Fitting a nanobody to an MPN domain

How can a binder cover greasy side chains while also satisfying the acids and exposed backbone beside them? That is the problem posed by this site on an MPN domain-containing protein from Bacillaceae. Every structure and every effect on binding described here is a computer prediction, and none has been measured.

The target sequence is: MSKNVYDKIITHCKKELPYEACGLLSGKNGKAETFWPMENIYRSSVSFSMDIEQIRLVFNLIDKRQEDLVGIYHSHPTGEAYPSKGDIAFNNYPDVGHIIVSLSRQTPVVNCFQIIENRIIPISLEIVI

The starting nanobody is: EVQLQASGGGLVRPGGSLRLSCAASGFVFRFYSMMWVRQAPGKGLEWVSAISGKGGYTSYADSVKGRFTISRDNAKNTLYLQMNSLKPEDTAVYYCAKAIIISGPGEVDYWGQGTQVTVSS

Folding the sequences together gives this model.
């Protein structure tokens, strides 16, 4: 992902404290190029959900840009940058990267995973300037 | 608007095969995980199979593993279910459904009209 997209993700996650922030990432060739912040409709510090109609609208915009969905991000205000039991159980997108931002420490910790059924596969997060 | 139309059902003998199709429109098909669910006479809905948006990841209920194959053609906006070695207990109305949630309760968003599959000697 670009440094610009990375910085926007962190800014959004900090702005939504104490709630989990969430959003979508799109781009070409598996590269996260476009940032789509989303509202956490649960307004919770331990879970998130996105509005179905807002997802549909963003998917239409991504399609118009001739991009693909490449990532889904959310934050853990007090937890580690690792998928929760809920994140694993409710994952319907096993073929995209899942980016988790932990804000439990002064410096954000950002990790990326592929979540396939019950398996959590770490993915190297590459930031391109 | 969203439309999901399942077809390809019919009457077959035990051990036979059928291929179901689901034509999709009104949404960006390639971005959604898709599912097959079924309802046997007098029973509730049973999840059968799911496939990821790009088609790289598939899953199956234990009752159909090794016999059924889910697939999709994103260029044709079409979902498929190849059913082999059919058994009388596979008799049901089969529906295709699109998944609704990136994270949250894992429910289907919408299903179309189903197609009847009857396995009888």
């Amino acid at each position: 992902m670009s440094k610009n997209v990375y910085d926007k993700i962190i800014t959004h996650c900090k702005k939504e404290l104490p709630y989990e922030a969430c959003g979508l990432l799109s781009g070409k060739n598996g590269k996260a190029e476009t940032f789509w912040p989303m509202e956490n409709i649960y307004r919770s510090s331990v879970s998130f959900s996105m509005d179905i109609e807002q997802i549909r609208l963003v998917f239409n915009l991504i399609d118009k840009r001739q991009e693909d969905l490449v990532g889904i991000y959310h934050s853990h205000p007090t937890g580690e940058a690792y998928p929760s039991k809920g994140d694993i159980a409710f994952n319907n997108y096993p073929d995209v990267g899942h980016i988790i931002v932990s804000l439990s420490r002064q410096t954000p910790v950002v990790n990326c995973f592929q979540i396939i059924e019950n398996r959590i596969i770490p993915i190297s997060l590459e930031i391109v300037i | 608007e969203v439309q999901l139309q399942a077809s390809g059902g019919g009457l077959v003998r035990p051990g036979g095969s059928l291929r179901l199709s689901c034509a999709a429109s009104g949404f960006v098909f390639r971005f959604y995980s898709m599912m097959w669910v079924r309802q046997a006479p007098g029973k509730g809905l049973e999840w059968v199979s799911a496939i990821s948006g790009k088609g790289g990841y598939t899953s199956y209920a234990d009752s159909v593993k090794g016999r059924f194959t889910i697939s999709r053609d994103n260029a044709k906006n079409t979902l498929y279910l190849q059913m082999n070695s059919l058994k009388p207990e596979d008799t049901a109305v089969y529906y295709c459904a699109k998944a609704i949630i990136i994270s949250g309760p894992g429910e289907v968003d919408y299903w179309g009209q189903g197609t009847q599959v009857t396995v009888s000697s």

Residues are numbered sequentially along each chain, not by an antibody scheme. Mutations are always in the nanobody, whose binding loops are CDR1, CDR2 and CDR3. Each design is built on, and compared with, the best design so far.

What happens with isoleucine in place of Phe31, phenylalanine in place of Ser52, glutamate in place of Gly53 and asparagine in place of Thr58? In CDR1, Phe31 lies against target Phe59, Ile62 and Asp68. In CDR2, Ser52 hydrogen-bonds to target Asp95, while the other two only graze the surface. The predicted loss is large, and no reliable binding arrangement emerges. Lost aromatic packing or crowding near Asp95 could be responsible.

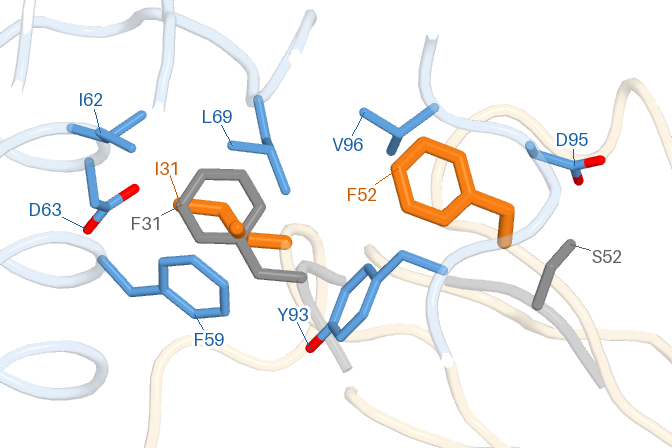
Isoleucine in place of Phe31 and phenylalanine in place of Ser52 near target Phe59 and Asp95, with old side chains gray, new ones orange and target residues blue. Only one of the repeated predictions is pictured each time, with dashes for its possible hydrogen bonds; the discussion ignores those that don't recur across predictions.

How about tryptophan in place of Phe31, serine in place of Tyr32, arginine in place of Tyr57 and leucine in place of Ile101? The first two share target Phe59, Tyr57 covers target Pro94 and Ile116, and the Ile101 backbone bonds to target Asn92. The modelled interface deteriorates sharply, leaving the nanobody's placement uncertain. With all three loops altered, no single mutation can be blamed.

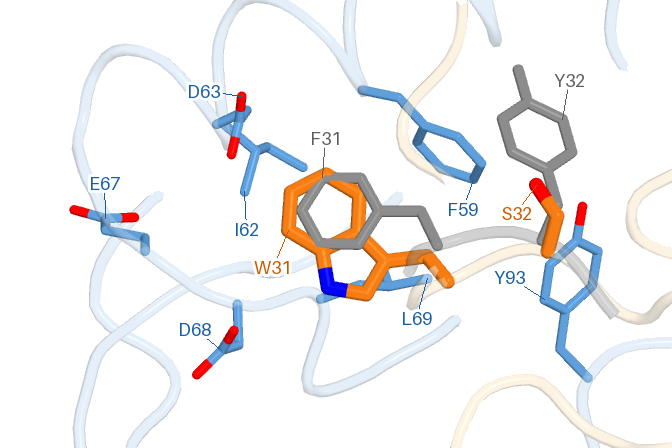
Tryptophan in place of Phe31 and serine in place of Tyr32, near target Phe59 and Ile62.

What comes of lysine in place of Thr58 and aspartate in place of Ala99, which brush target Glu117 and Asn92 respectively? The prediction hardly moves, and neither is kept. Asp99 settles against Asn92, and CDR3 gains backbone hydrogen bonds to target Phe90 and Asn92. The cost of stripping water from aspartate may offset these.

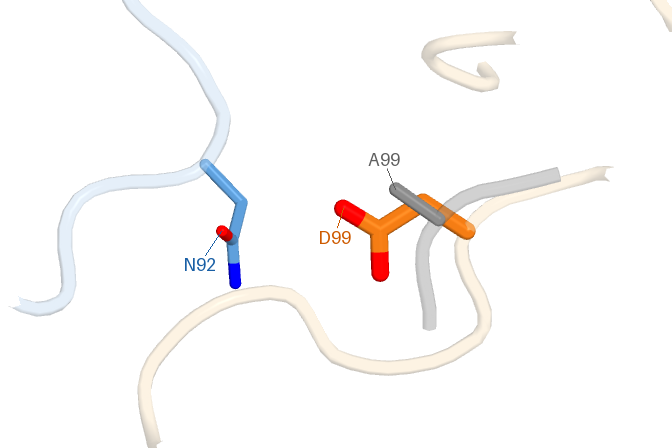
Aspartate in place of Ala99, beside target Asn92.

Does it matter if CDR2 has threonine in place of Gly53 and valine in place of Thr58? The originals skim target Asp95 and Glu117 respectively. Predicted binding stays about level, so the starting design remains. Thr53 meets target Tyr93 and hydrogen-bonds to Asp95, while Val58 has no lasting contact. These contacts do not explain the lack of progress.

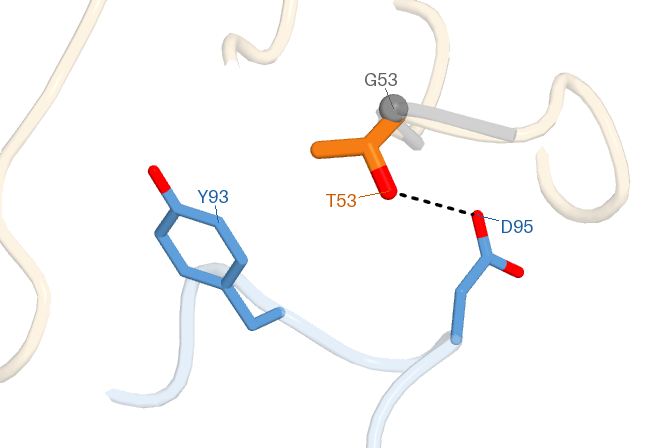
Threonine in place of Gly53, beside target Tyr93 and Asp95.

What follows from tyrosine in place of Phe31, methionine in place of both Tyr32 and Ile100, and tyrosine in place of Pro105? The aromatic pair rests on target Phe59, Ile100 touches target Ile52, and Pro105 grazes target Phe90. The combination is expected to hurt badly. Met100 reaches more of the target helix, but Tyr31 trades a backbone bond to target Tyr93 for a hydrogen bond to the backbone of target Glu67. Broader contact need not mean a better fit.

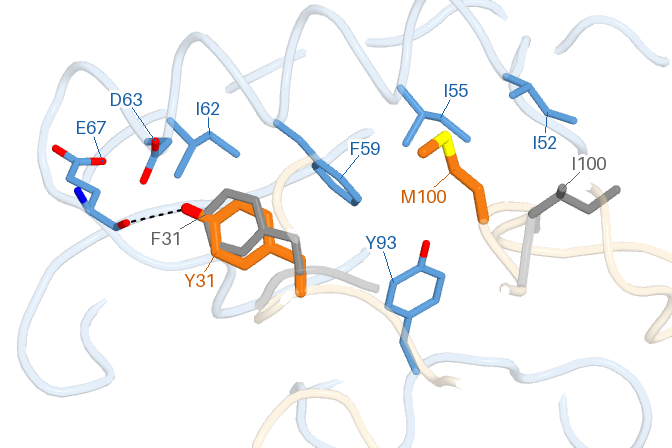
Tyrosine in place of Phe31 and methionine in place of Ile100, near target Ile52, Phe59 and Glu67.

What do serine in place of Gly56 and phenylalanine in place of Ile102 do? Gly56 has no steady partner, whereas Ile102 in CDR3 sits among target Met50, Ile72 and Tyr93. The modelled interface improves, and both mutations are carried forward. Phe102 now lies against target Phe48, Asp87, Phe90 and Asn91, while Ser56 just reaches target Asp95. The ring's broad surface is a plausible cause, though its effect is not isolated.

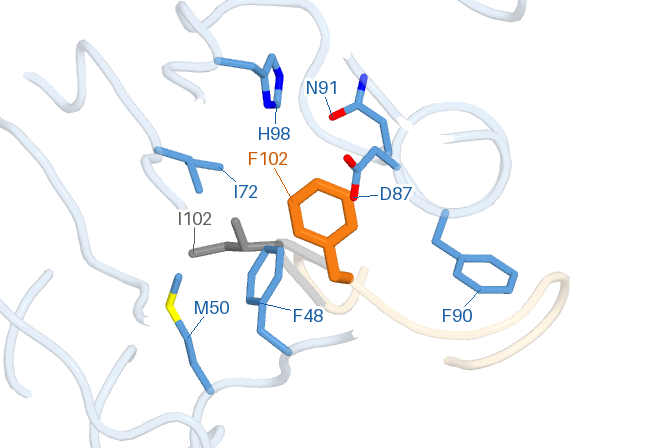
Phenylalanine in place of Ile102, among target Phe48, Met50, Ile72 and Phe90.

How does CDR3 respond to proline in place of Ile101, which by now contacts target Ile55, Ile72 and Tyr93? There is a predicted gain, making this the best design so far. Pro101 retains Ile55 and Tyr93, the neighbouring Phe102 reaches target Leu24, and nanobody Phe31 recovers a backbone bond to Tyr93 lost in the previous step. Proline restricts the backbone, so it may hold the loop in a shape that suits this hydrophobic patch.

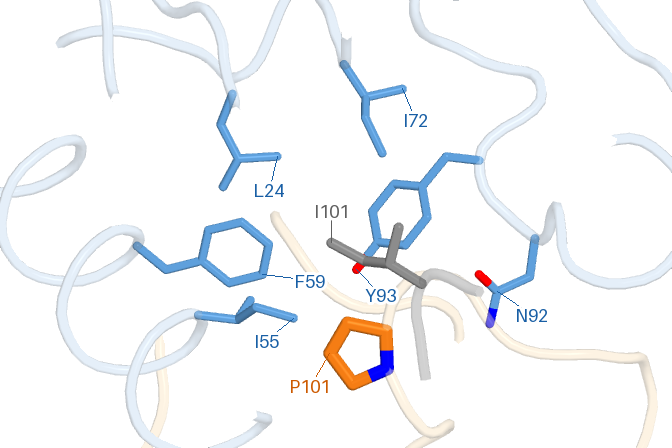
Proline in place of Ile101, near target Ile55, Ile72 and Tyr93.

What is the effect of aspartate in place of Gly53, whose backbone now bonds to target Asp95? Little change is predicted, and glycine stays. Asp53 leans on target Tyr93 but brings its negative charge close to Asp95, so packing and repulsion may roughly cancel.

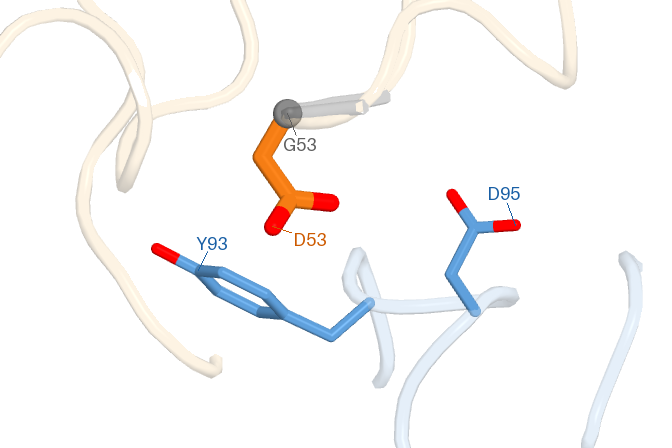
Aspartate in place of Gly53, beside target Tyr93 and Asp95.

And arginine in place of Lys54, which rests on target Asp95 and bonds to it through the backbone? The modelled interface is about as good as before, and the mutation is set aside. Arg54 adds hydrogen bonds to the backbone of target Leu69 and Asp95, which may merely replace bonds to water.

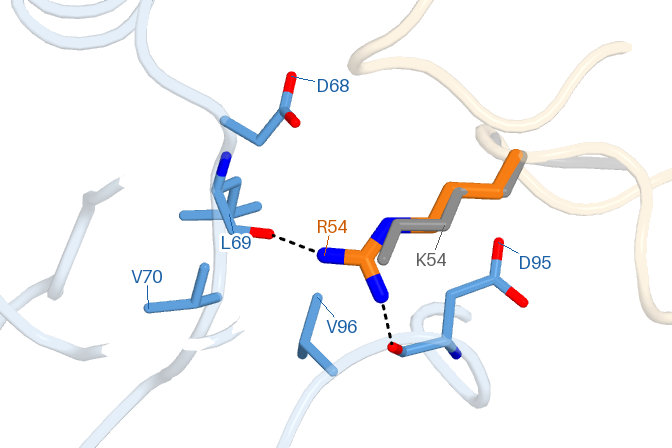
Arginine in place of Lys54, near target Leu69 and Asp95.

What should we expect from tyrosine in place of Phe31, phenylalanine in place of Tyr32, glutamate in place of Lys54 and glycine in place of Pro105? The aromatics contact target Phe59, Lys54 meets target Asp95, and Pro105 skims target Ala89. A large loss is predicted, with no dependable docking position. Reversing the charge beside Asp95 is one suspect, and Tyr31, present in an earlier large loss, is another.

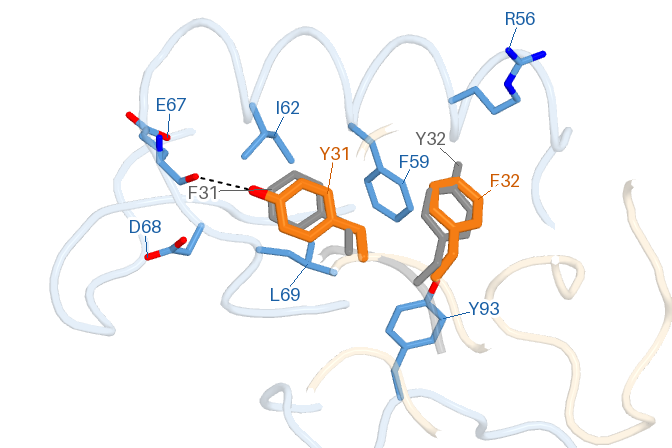
Tyrosine in place of Phe31 and phenylalanine in place of Tyr32, near target Phe59 and Ile62.

What about glycine in place of Phe102, whose ring is now surrounded by target Leu24, Met50, Ile55, Phe59, Ile72 and Tyr93? Surprisingly, predicted binding is much the same, and phenylalanine is retained. Gly102 makes only glancing contact, but the nanobody shifts, bringing its Tyr32 onto target Ile55 and its Ser33 onto target Asn92. This rearrangement may compensate for the missing ring.

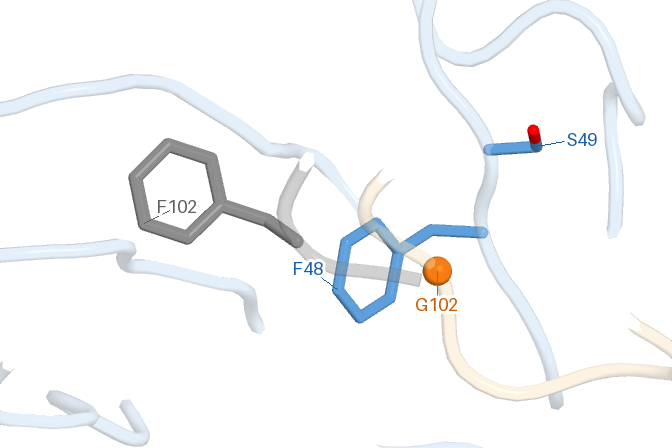
Glycine in place of Phe102 near target Phe48 and Ser49, with the old binder laid onto the new pose.

How does a design fare with aspartate in place of Gly53, arginine in place of Lys54, lysine in place of Ile100 and proline in place of Gly104? The first two engage target Asp95, Ile100 contacts target Ile52 and Asn92, and Gly104 brushes target Ala89 and Phe90. The set is expected to help, and all four are kept. Asp53 meets target Tyr93, Arg54 bonds to the target backbone, Lys100 preserves the old contacts, and Pro104 rests on Phe90. Since the CDR2 mutations were each neutral alone, the gain may come from CDR3 or from the combination.

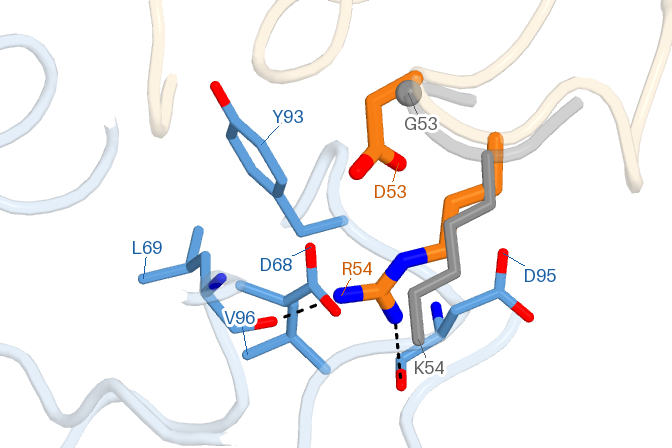
Arginine in place of Lys54 and aspartate in place of Gly53, near target Leu69, Tyr93 and Asp95.

What results from isoleucine in place of Arg54, asparagine in place of Ala99, histidine in place of Pro101 and alanine in place of Ser103? On the target, Arg54 bonds to Leu69 and Asp95, Ala99 grazes Asn92, Pro101 covers Ile52, Ile55 and Tyr93, and Ser103 bonds to Phe90 and Asn92. The modelled interface deteriorates greatly. His101 finds a hydrogen bond to Tyr93, but arginine's bonds and the backbone pairing with Phe90 disappear. Those losses, plus a looser CDR3, may outweigh it.

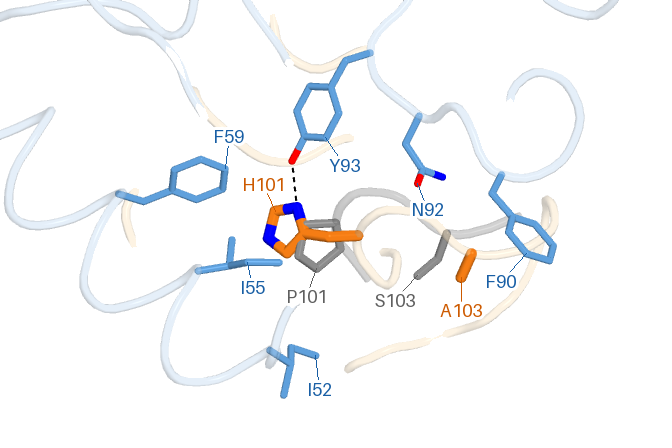
Histidine in place of Pro101 and alanine in place of Ser103, near target Ile55, Phe90 and Tyr93.

What does one added hydroxyl do, with tyrosine in place of Phe102 amid target Leu24, Met50, Ile55, Ile72 and Tyr93? It is expected to hurt. Tyr102 keeps most of these neighbours, exchanging Ile55 for target Leu69. A polar group is probably costly to bury in such oily surroundings.

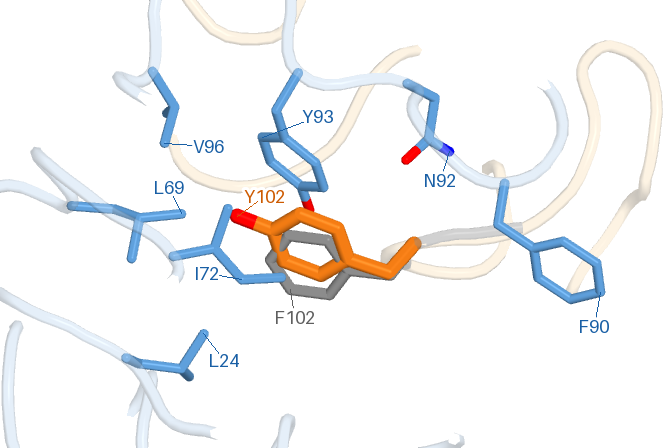
Tyrosine in place of Phe102, among target Leu24, Leu69, Ile72 and Tyr93.

What changes with aspartate in place of Arg30? This CDR1 arginine forms salt bridges with target Asp63 and Asp68 and bonds to the backbone of target Glu67. The predicted loss is large. Asp30 holds no lasting contact, most likely because a short, negative side chain cannot bridge the acids and is repelled by them.

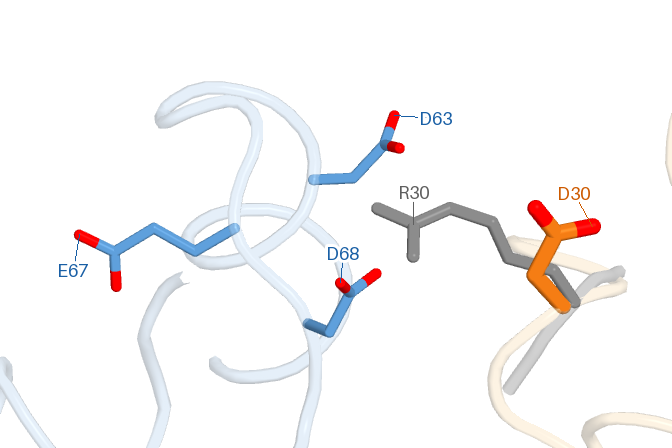
Aspartate in place of Arg30, near target Asp63, Glu67 and Asp68.

Where do leucine in place of Ser52 and methionine in place of Pro101 lead? Ser52 touches target Pro94, and Pro101 sits on target Ile52, Ile55 and Tyr93. The pair is expected to hurt considerably. Leu52 still meets Pro94, but Met101 leaves the isoleucines to lie on target Asn92 and Tyr93, and nanobody Lys100 and Ser103 lose backbone bonds. This fits a shaping role for proline, though leucine may share the blame.

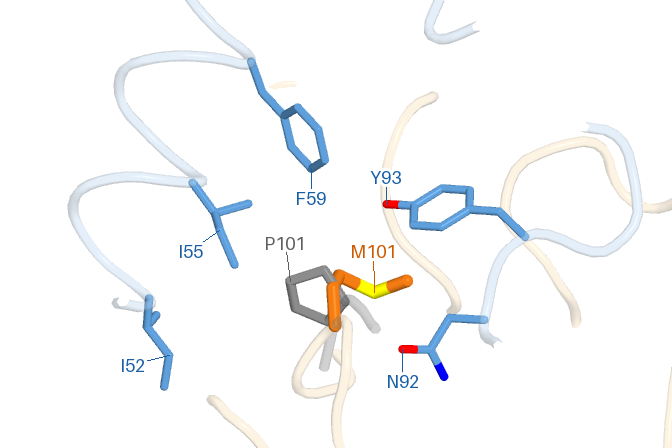
Methionine in place of Pro101, near target Ile55, Asn92 and Tyr93.

How does the site receive tryptophan in place of Tyr32, which touches target Phe59, and phenylalanine in place of Arg54, which bonds to target Leu69 and Asp95? The modelled interface deteriorates severely. Trp32 spreads onto target Ile52 and Arg56, while nanobody Lys100 and Phe102 lose contacts with that helix. Phe54 touches Asp95 without hydrogen bonding. Either competition with CDR3 or the lost bonds could be the cause.

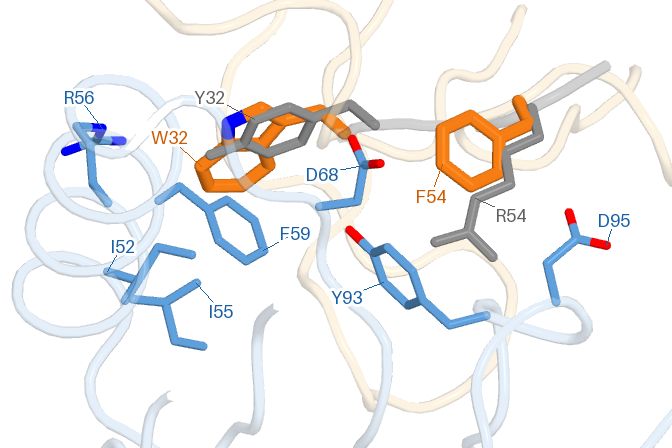
Tryptophan in place of Tyr32 and phenylalanine in place of Arg54, near target Ile52, Phe59 and Asp95.

What if CDR3 has glycine in place of Ala99, isoleucine in place of Pro101, leucine in place of Phe102 and alanine in place of Val108? The middle two cover the patch around target Ile55 and Tyr93, while the others make little or no contact. A large predicted loss follows. Ile101 keeps Ile55 and Tyr93, but Leu102 nestles only against target Phe48 and Ile72. The loop plausibly loses both stiffness and coverage.

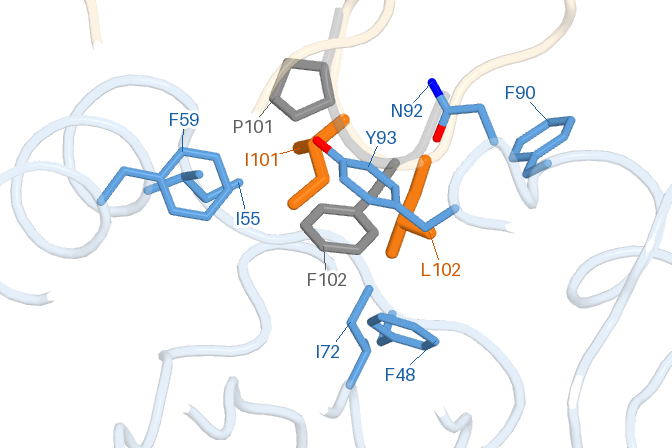
Leucine in place of Phe102 and isoleucine in place of Pro101, near target Phe48, Ile55 and Ile72.

The best design overall carries Asp53, Arg54, Ser56, Lys100, Pro101, Phe102 and Pro104. Its interface is modelled with confidence and is predicted to be far better than the starting one.

Its sequence is: EVQLQASGGGLVRPGGSLRLSCAASGFVFRFYSMMWVRQAPGKGLEWVSAISDRGSYTSYADSVKGRFTISRDNAKNTLYLQMNSLKPEDTAVYYCAKAKPFSPPGEVDYWGQGTQVTVSS

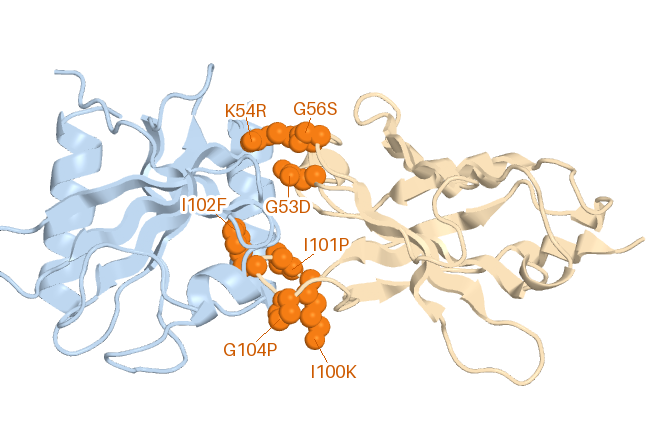
The final complex, with the target pale blue, the nanobody pale orange and side chains that differ from the start as orange spheres.

So what does this target want? In CDR1, the predictions favor a long positive side chain, Arg30, facing target Asp63 and Asp68, with the aromatics Phe31 and Tyr32 on target Phe59. In CDR2, they favor a small Ser52, lysine or arginine at position 54 beside target Asp95, and Tyr57 over target Pro94. Support for Ser52, these aromatics and the charge at 54 comes only from combined mutations.

In CDR3, they favor proline at 101 against target Ile55 and Tyr93, and a backbone that can bond to target Phe90 and Asn92. Phenylalanine at 102 suits the hydrophobic patch, although glycine is tolerated when the nanobody shifts. The predictions argue against an acid at 30, a ring hydroxyl at 102, and combinations that replace Phe31, remove Pro101 or take the positive charge from 54.